# Editing a nanobody against a Fructilactobacillus DNA packaging protein

A tyrosine on one helix, offering both an aromatic face and a hydroxyl group, is the landmark of this site on a DNA packaging protein from Fructilactobacillus. The site also includes helical leucines, several charged residues and a loop.

Target sequence: MLLLNTDEDLNSLKDTLRILTDEDDSILRNYLNTAEVSLQTAVGKDFNGFYSNDDVKTLYRTACYALAGTLYTYRVSVTDSAQYPVNSTYDSIVGALRGMYLQAESEAENG

Starting nanobody sequence: QVQLVETGGGLVQAGGSLRLSCATSGFLSDFFLMGWYRQAPGKERELVASILFDGFTKYADSVKGRFTISRDNAKNTISLEMNSLKPDDTAVYYCNIIRFESLSEQNWGQGTQVTVSS

A model of the two together, with the target as the first chain:
């Protein structure tokens, strides 16, 4: 399920990347969609509104923006060297989300 | 932890072809970026070719048109088809992957030697 499929999210991603034009809007939208699918694969499928919880969604949004930004930066690089994208903030958030996900699974099994 | 094993290196005459293969212990669907790098004696390791999870590829200018990176999800392998080989392509070739789980962690193979004789 896509939770960031809004113009506000697209504009926020563009602000993060300091993009001032609309030229790449369709590819940025695609990368946001891809980031959501990929992050849910890395953390876990949505259940009982896990990603809609305010604390979770805030982290989820930040991680999706980081992943989509990493995709965009790597793909639009014009240099001969495809530099490896590094994003330690993303890694930290994935870890936090996985911890929260395991806790939510445990509570669902025992509740 | 992903295990990467490169194969397919060897000695080949200039103008010849080789196909490198990288067997992975993980599923390719878990990988954000997959690539081949090379390092010649006395030089820094350099990117040769890369493929993103969605199939988008990049190539170093020195190999563009001669090398093709590909992947086989069923076999969990990443390949580099090398044609029209030149002595300057002589190097140790390394497979590298980045997982969606950790964008800050590179995973490397042990490398395979490619030697192109004139």
């Amino acid at each position: 399920m896509l939770l960031l499929n809004t113009d506000e999210d697209l504009n926020s991603l563009k602000d993060t990347l300091r993009i001032l034009t609309d030229e790449d809007d369709s590819i940025l939208r695609n990368y946001l969609n891809t980031a959501e699918v990929s992050l849910q694969t890395a953390v876990g499928k949505d259940f009982n509104g896990f990603y809609s919880n305010d604390d979770v969604k805030t982290l989820y949004r930040t991680a999706c923006y980081a992943l989509a930004g990493t995709l965009y930066t790597y793909r639009v690089s014009v240099t001969d060297s495809a530099q490896y994208p590094v994003n330690s903030t993303y890694d930290s958030i994935v870890g936090a989300l996985r911890g929260m996900y395991l806790q939510a699974e445990s509570e669902a099994e025992n509740g | 932890q992903v295990q990467l094993v490169e194969t397919g290196g060897g000695l080949v005459q200039a103008g010849g072809s080789l196909r490198l293969s990288c067997a992975t212990s993980g599923f390719l669907s878990d990988f954000f970026l997959m690539g081949w790098y090379r390092q010649a004696p006395g030089k820094e390791r350099e990117l040769v070719a890369s493929i993103l999870f969605d199939g988008f590829t990049k190539y170093a200018d020195s190999v563009k048109g001669r090398f093709t990176i590909s992947r086989d999800n069923a076999k969990n392998t990443i390949s580099l088809e090398m044609n029209s080989l030149k002595p300057d392509d002589t190097a140790v070739y390394y497979c590298n992957i980045i997982r969606f789980e950790s964008l800050s962690e590179q995973n490397w193979g042990q490398g395979t030697q490619v030697t192109v004789s004139s």

Residues are numbered sequentially along each chain, without an antibody numbering scheme, which makes the tyrosine target Y74. All structures and outcomes were computed, and none was measured by experiment. Each round began from the best design so far.

1. The edit S102N replaced a CDR3 serine that hydrogen-bonded to target D91. The prediction read as a probable loss in affinity, and the serine stayed. The variant could not be placed reliably on the target, so its contacts were unknown, though a small hydroxyl may suit this spot better than a longer amide.

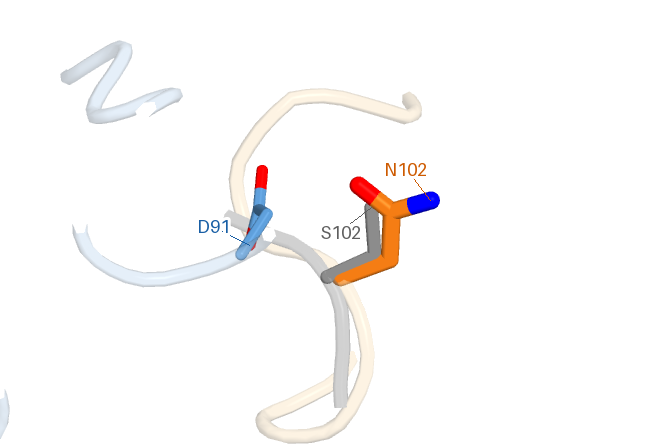
S102N beside target D91, with the old side chain in gray, the new one in orange and the target in blue. In every panel, a dashed line is a polar contact in that particular model; the text counts only contacts that most of the models share.

2. In CDR2, F56Q exchanged a phenylalanine lying against target R75 for glutamine. By the model's reckoning, the variant bound about as well as the starting design, and it was not kept. The glutamine only grazed target Y31, Y74 and R75, and binder D54 lost its salt bridge to R75. New packing by binder L52 and K58 may have compensated.

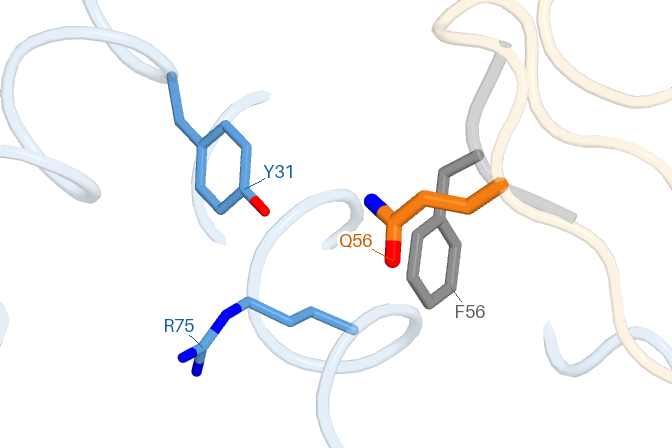
F56Q with target Y31 and R75.

3. T57A+I98V changed a CDR2 threonine with no lasting target contact and a CDR3 isoleucine that rested on target Y84. Carrying both edits, the binder was predicted to interact more strongly, and it became the best design so far. Neither new residue held a steady contact, so the contacts did not explain the gain, and neither edit could be credited alone.

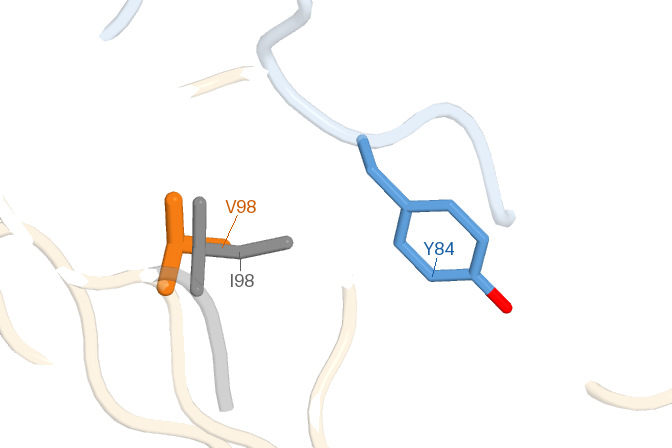
I98V with target Y84.

4. F32Y+L52Y introduced two tyrosines. In CDR1, F32 had touched target L67, T70, L71 and P85, while L52 in CDR2 had touched target Y74. The computed verdict was a likely drop in affinity, and the pair was discarded. Binder Y32 kept only L67 and P85, while Y52 met L71 and Y74. Binder L33 and S50 also lost their hold on Y74. A hydroxyl may have been awkward in the largely nonpolar patch around position 32, but either edit could have been responsible.

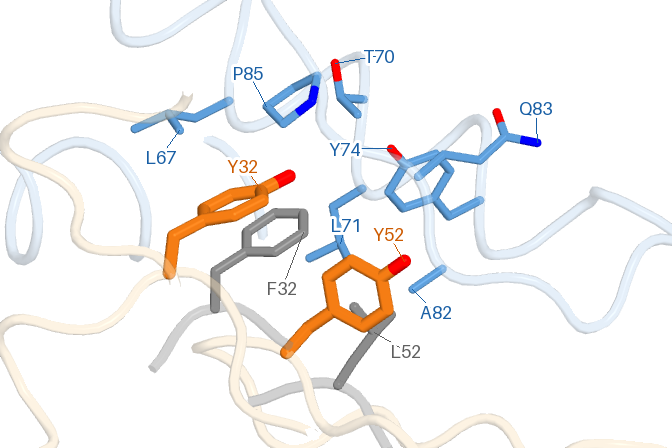
F32Y+L52Y among target residues including L67, T70, L71, Y74 and P85.

5. L52F changed the same leucine, the one against target Y74, on its own. The model rated this variant a stronger binder than the best design so far, and the edit joined T57A+I98V. The phenylalanine covered both Y74 and R75 of the target. A flat ring can lie against a tyrosine or an arginine, and this broader contact probably outweighed losses that included the hydrogen bond from binder S50 to Y74.

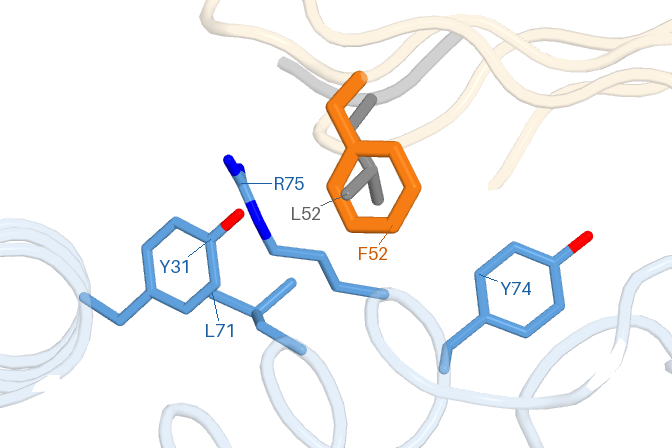
L52F with target Y31, L71, Y74 and R75.

6. E101A removed a CDR3 glutamate that lay against target R98 and formed a salt bridge with it. With this edit, the modelled interaction roughly matched that of the best design so far, which remained unchanged. Alanine made only glancing contacts, while binder F52 gained target Y31 and binder F53 gained target L71. The salt bridge may have been worth little, as often happens when water competes for both charges.

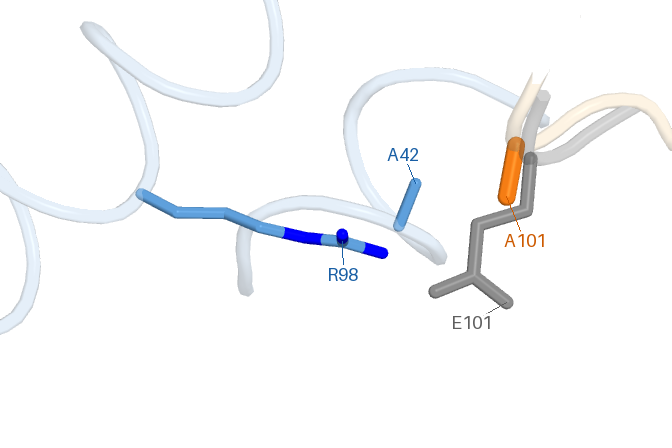
E101A with target A42 and R98.

7. F56N put asparagine in place of the CDR2 ring resting on target R75. The prediction pointed to lower affinity, so phenylalanine remained. Asparagine still touched R75, but binder F32 and L33 lost target P85, and binder K58 lost a hydrogen bond to target S77, although other contacts formed. Since glutamine had been tolerated in an earlier design, this wider rearrangement seemed a likelier cause than loss of the ring alone.

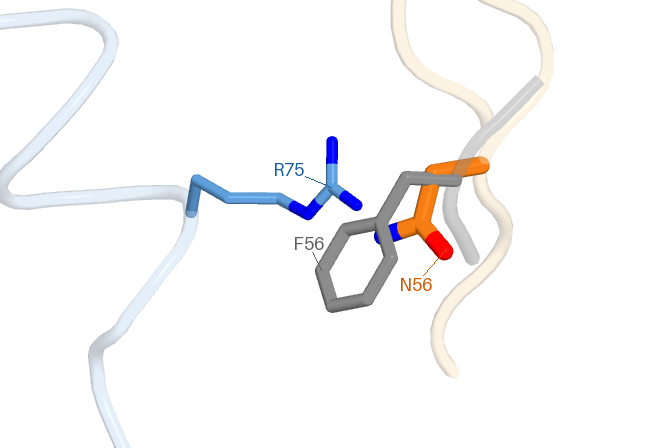
F56N with target R75.

8. L33W+K58N altered a CDR1 leucine touching target Y74 and P85, and a CDR2 lysine that hydrogen-bonded to the backbone of target Y74 and S77. The lysine also bonded to the S77 side chain and touched target T79. By the model's reckoning, the variant was a far weaker binder, and it was dropped. Tryptophan lay against target Y84 instead, and asparagine scarcely reached Y74. Added bulk at 33, shorter reach at 58, or both could have caused the loss.

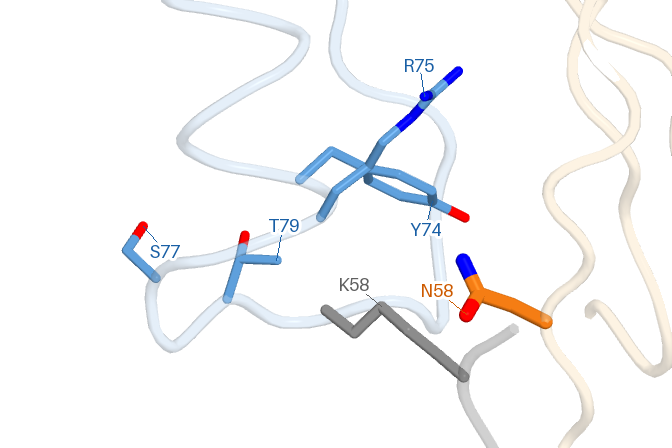
K58N with target Y74, R75, S77 and T79.

9. E105Q neutralized a CDR3 glutamate that only brushed target D91. Carrying it, the binder formed a weaker predicted interaction than the best design so far, and the edit was set aside. Glutamine brushed D91 just as lightly. Contacts shifted elsewhere, with binder K58 loosening from target S77 and T79, but nothing at the edited position explained the result.

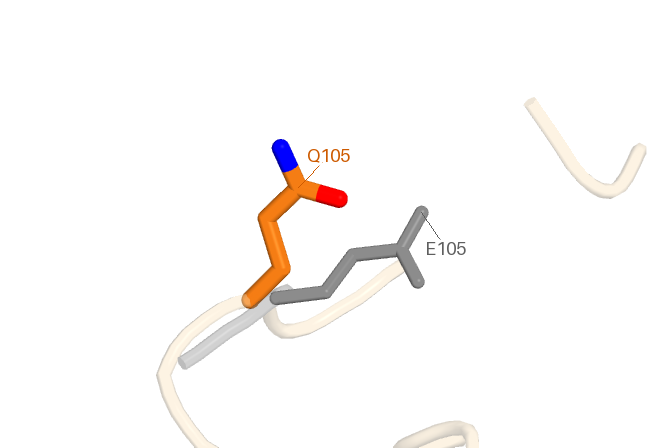
E105Q, with no target residue near enough to be drawn.

10. F100L shrank a CDR3 phenylalanine that sat against target T34 and S38 and bonded through its backbone to target Y90. The computed result was a probable loss in affinity, and the ring was retained. Leucine kept only the S38 contact, and binder L103 lost a backbone hydrogen bond to target N87. The larger ring probably helped to seat this stretch of CDR3.

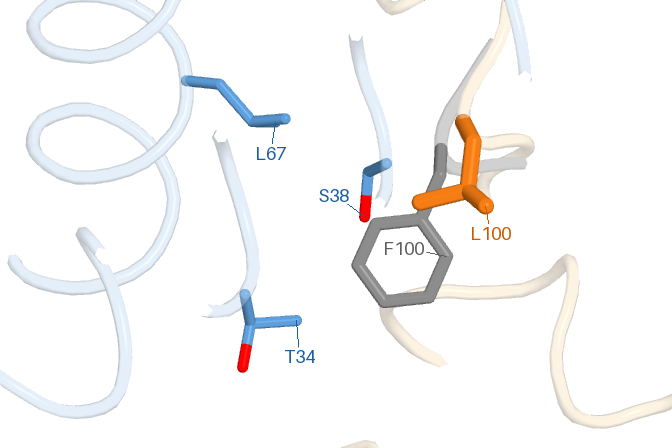
F100L with target T34, S38 and L67.

11. S102D replaced the serine hydrogen-bonded to target D91 with aspartate. The model judged the variant a weaker binder than the best design so far, so serine stayed. The hydrogen bond gave way to two neighbouring negative charges. Repulsion probably contributed, but neutral asparagine had also fared poorly, suggesting that the small hydroxyl itself mattered.

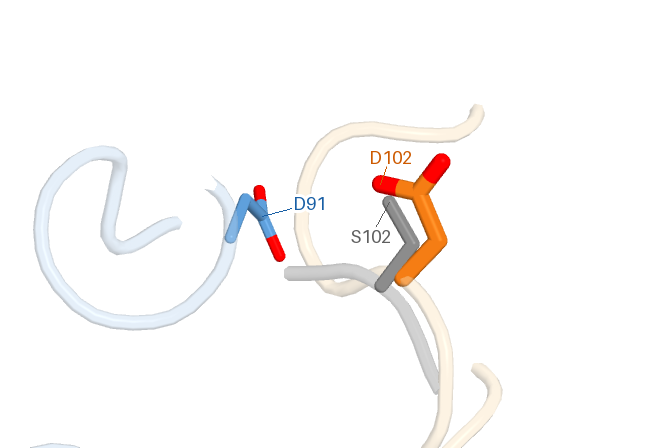
S102D with target D91.

12. F52K substituted lysine for the CDR2 ring covering target Y74 and R75. With lysine there, the predicted interaction was far weaker, and the edit was rejected. No dependable arrangement of the complex emerged. Plausibly, the edit both removed a nonpolar packing surface and brought a positive charge toward R75.

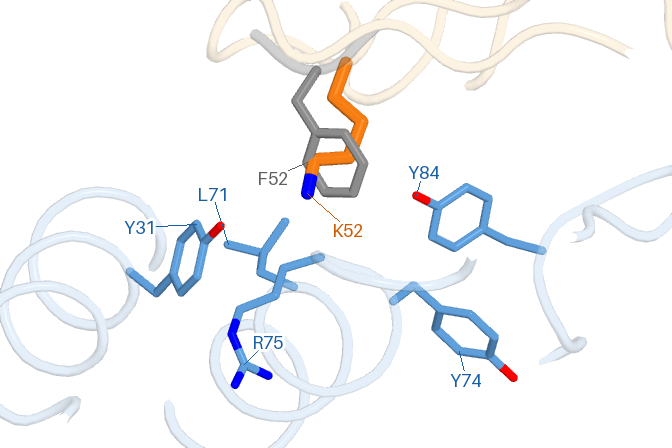
F52K with target Y31, L71, Y74, R75 and Y84.

13. S50R+V98Y enlarged a CDR2 serine that by then only grazed target Y74 and a CDR3 valine that had come to rest on target P85. The prediction read as a likely fall in affinity, and neither edit was kept. Arginine hydrogen-bonded to target Y84 and the Y74 backbone, while tyrosine made little contact. Binder K58 lost its own bond to that backbone, and binder F32 and L33 lost P85. The larger residues seemed to displace useful contacts, though their effects could not be separated.

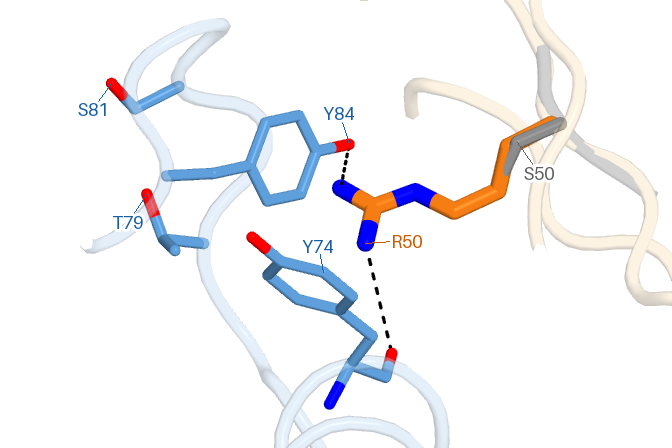
S50R with target Y74, T79, S81 and Y84.

14. S104E changed a CDR3 serine that bonded to target D91 through both side chain and backbone. In the model, the variant was about as good a binder as the best design so far, and it was not carried forward. Glutamate kept the backbone bond and lay against target S88 and D91. That packing may have offset the lost side-chain bond and the nearness of like charges.

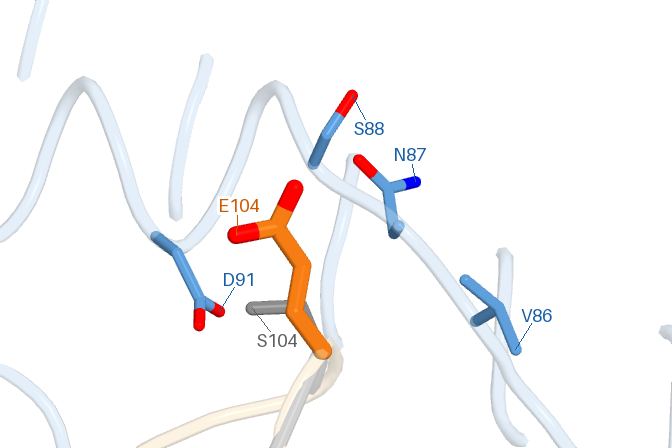
S104E with target V86, N87, S88 and D91.

15. F32M put methionine in place of the CDR1 ring then touching target L71 and P85. Carrying this edit, the binder formed a stronger predicted interaction and became the best design so far. Methionine kept both contacts, binder S50 regained its hydrogen bond to target Y74, and binder F52 and F53 both reached L71. A flexible nonpolar chain probably let CDR2 settle more closely.

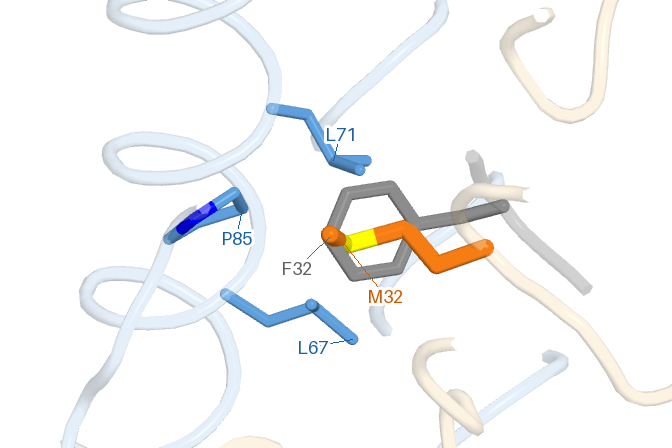
F32M with target L67, L71 and P85.

16. F53Y+S102D changed a CDR2 ring lying on target Y31, T34 and L71, along with the serine bonded to target D91. The computed verdict was a probable loss in affinity, and the pair was discarded. Tyrosine preserved the packing and added a hydrogen bond to T34, while aspartate again faced the like charge of D91. Because S102D had been unfavorable alone, it was the likelier cause, and the value of F53Y remained unknown.

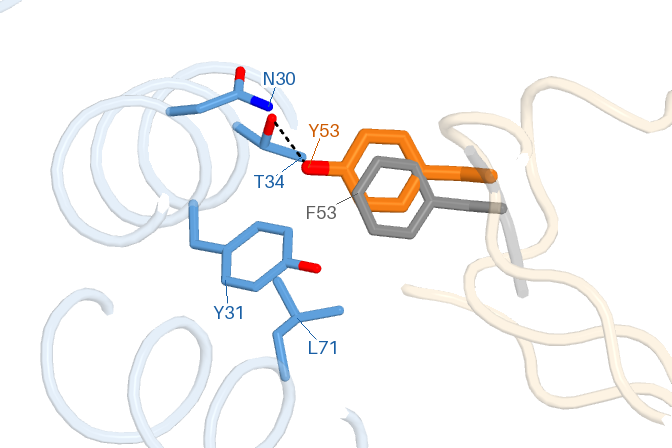
F53Y with target N30, Y31, T34 and L71.

17. L103D replaced a CDR3 leucine nestled among target L67, T70, N87 and Y90, with its backbone bonded to target D91. By the model's reckoning, the variant was a far weaker binder, and leucine stayed. Aspartate found no lasting partner, and binder F100 and E101 lost contacts too. The cost of burying a charge in a largely nonpolar pocket probably unseated the loop.

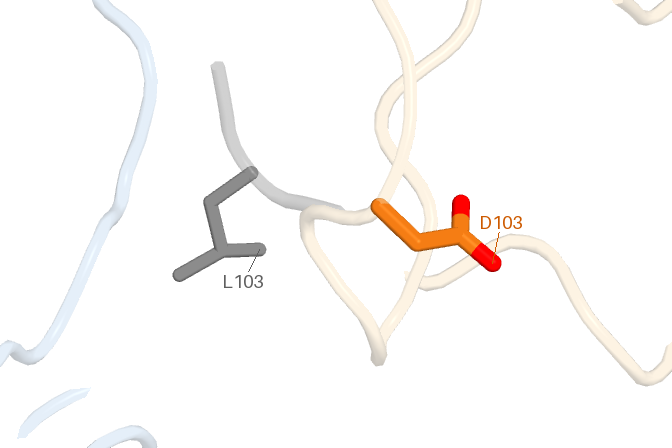
L103D, with the old binder overlaid on the new pose and no target residue near enough to be drawn.

The best design overall came from round 15 and carried F32M+L52F+T57A+I98V. It was predicted to bind far better than the starting nanobody, with moderate confidence in the modelled interface.

Final nanobody sequence: QVQLVETGGGLVQAGGSLRLSCATSGFLSDFMLMGWYRQAPGKERELVASIFFDGFAKYADSVKGRFTISRDNAKNTISLEMNSLKPDDTAVYYCNIVRFESLSEQNWGQGTQVTVSS

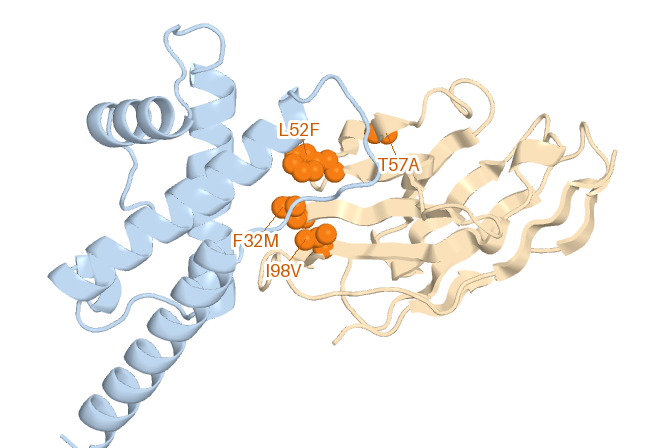
The final complex, with the target in pale blue, the binder in pale orange and the side chains that differ from the start as orange spheres.

Around target L71, Y74, R75 and P85, the predictions favored nonpolar packing: flexible methionine at binder position 32 and phenylalanine at 52, supported by binder L33 and F53. Binder S50 and the long K58 supplied hydrogen bonds there, although they, like L33 and F53, were edited only in pairs. In CDR3, the predictions favored an aromatic ring at 100, leucine at 103 in the pocket by target L67 and Y90, and a small hydroxyl at 102 facing target D91. Glutamate was preferred to glutamine at 105, for no evident reason.

The binder tolerated alanine at 101, glutamate at 104 and glutamine at 56, though not asparagine there. The clearest things to avoid, according to the predictions, were lysine at 52 and aspartate at 103, both charges at nonpolar contacts, and the pair L33W+K58N. Asparagine or aspartate at 102 was also disfavored, as were bulky combinations that made new contacts at the expense of established ones.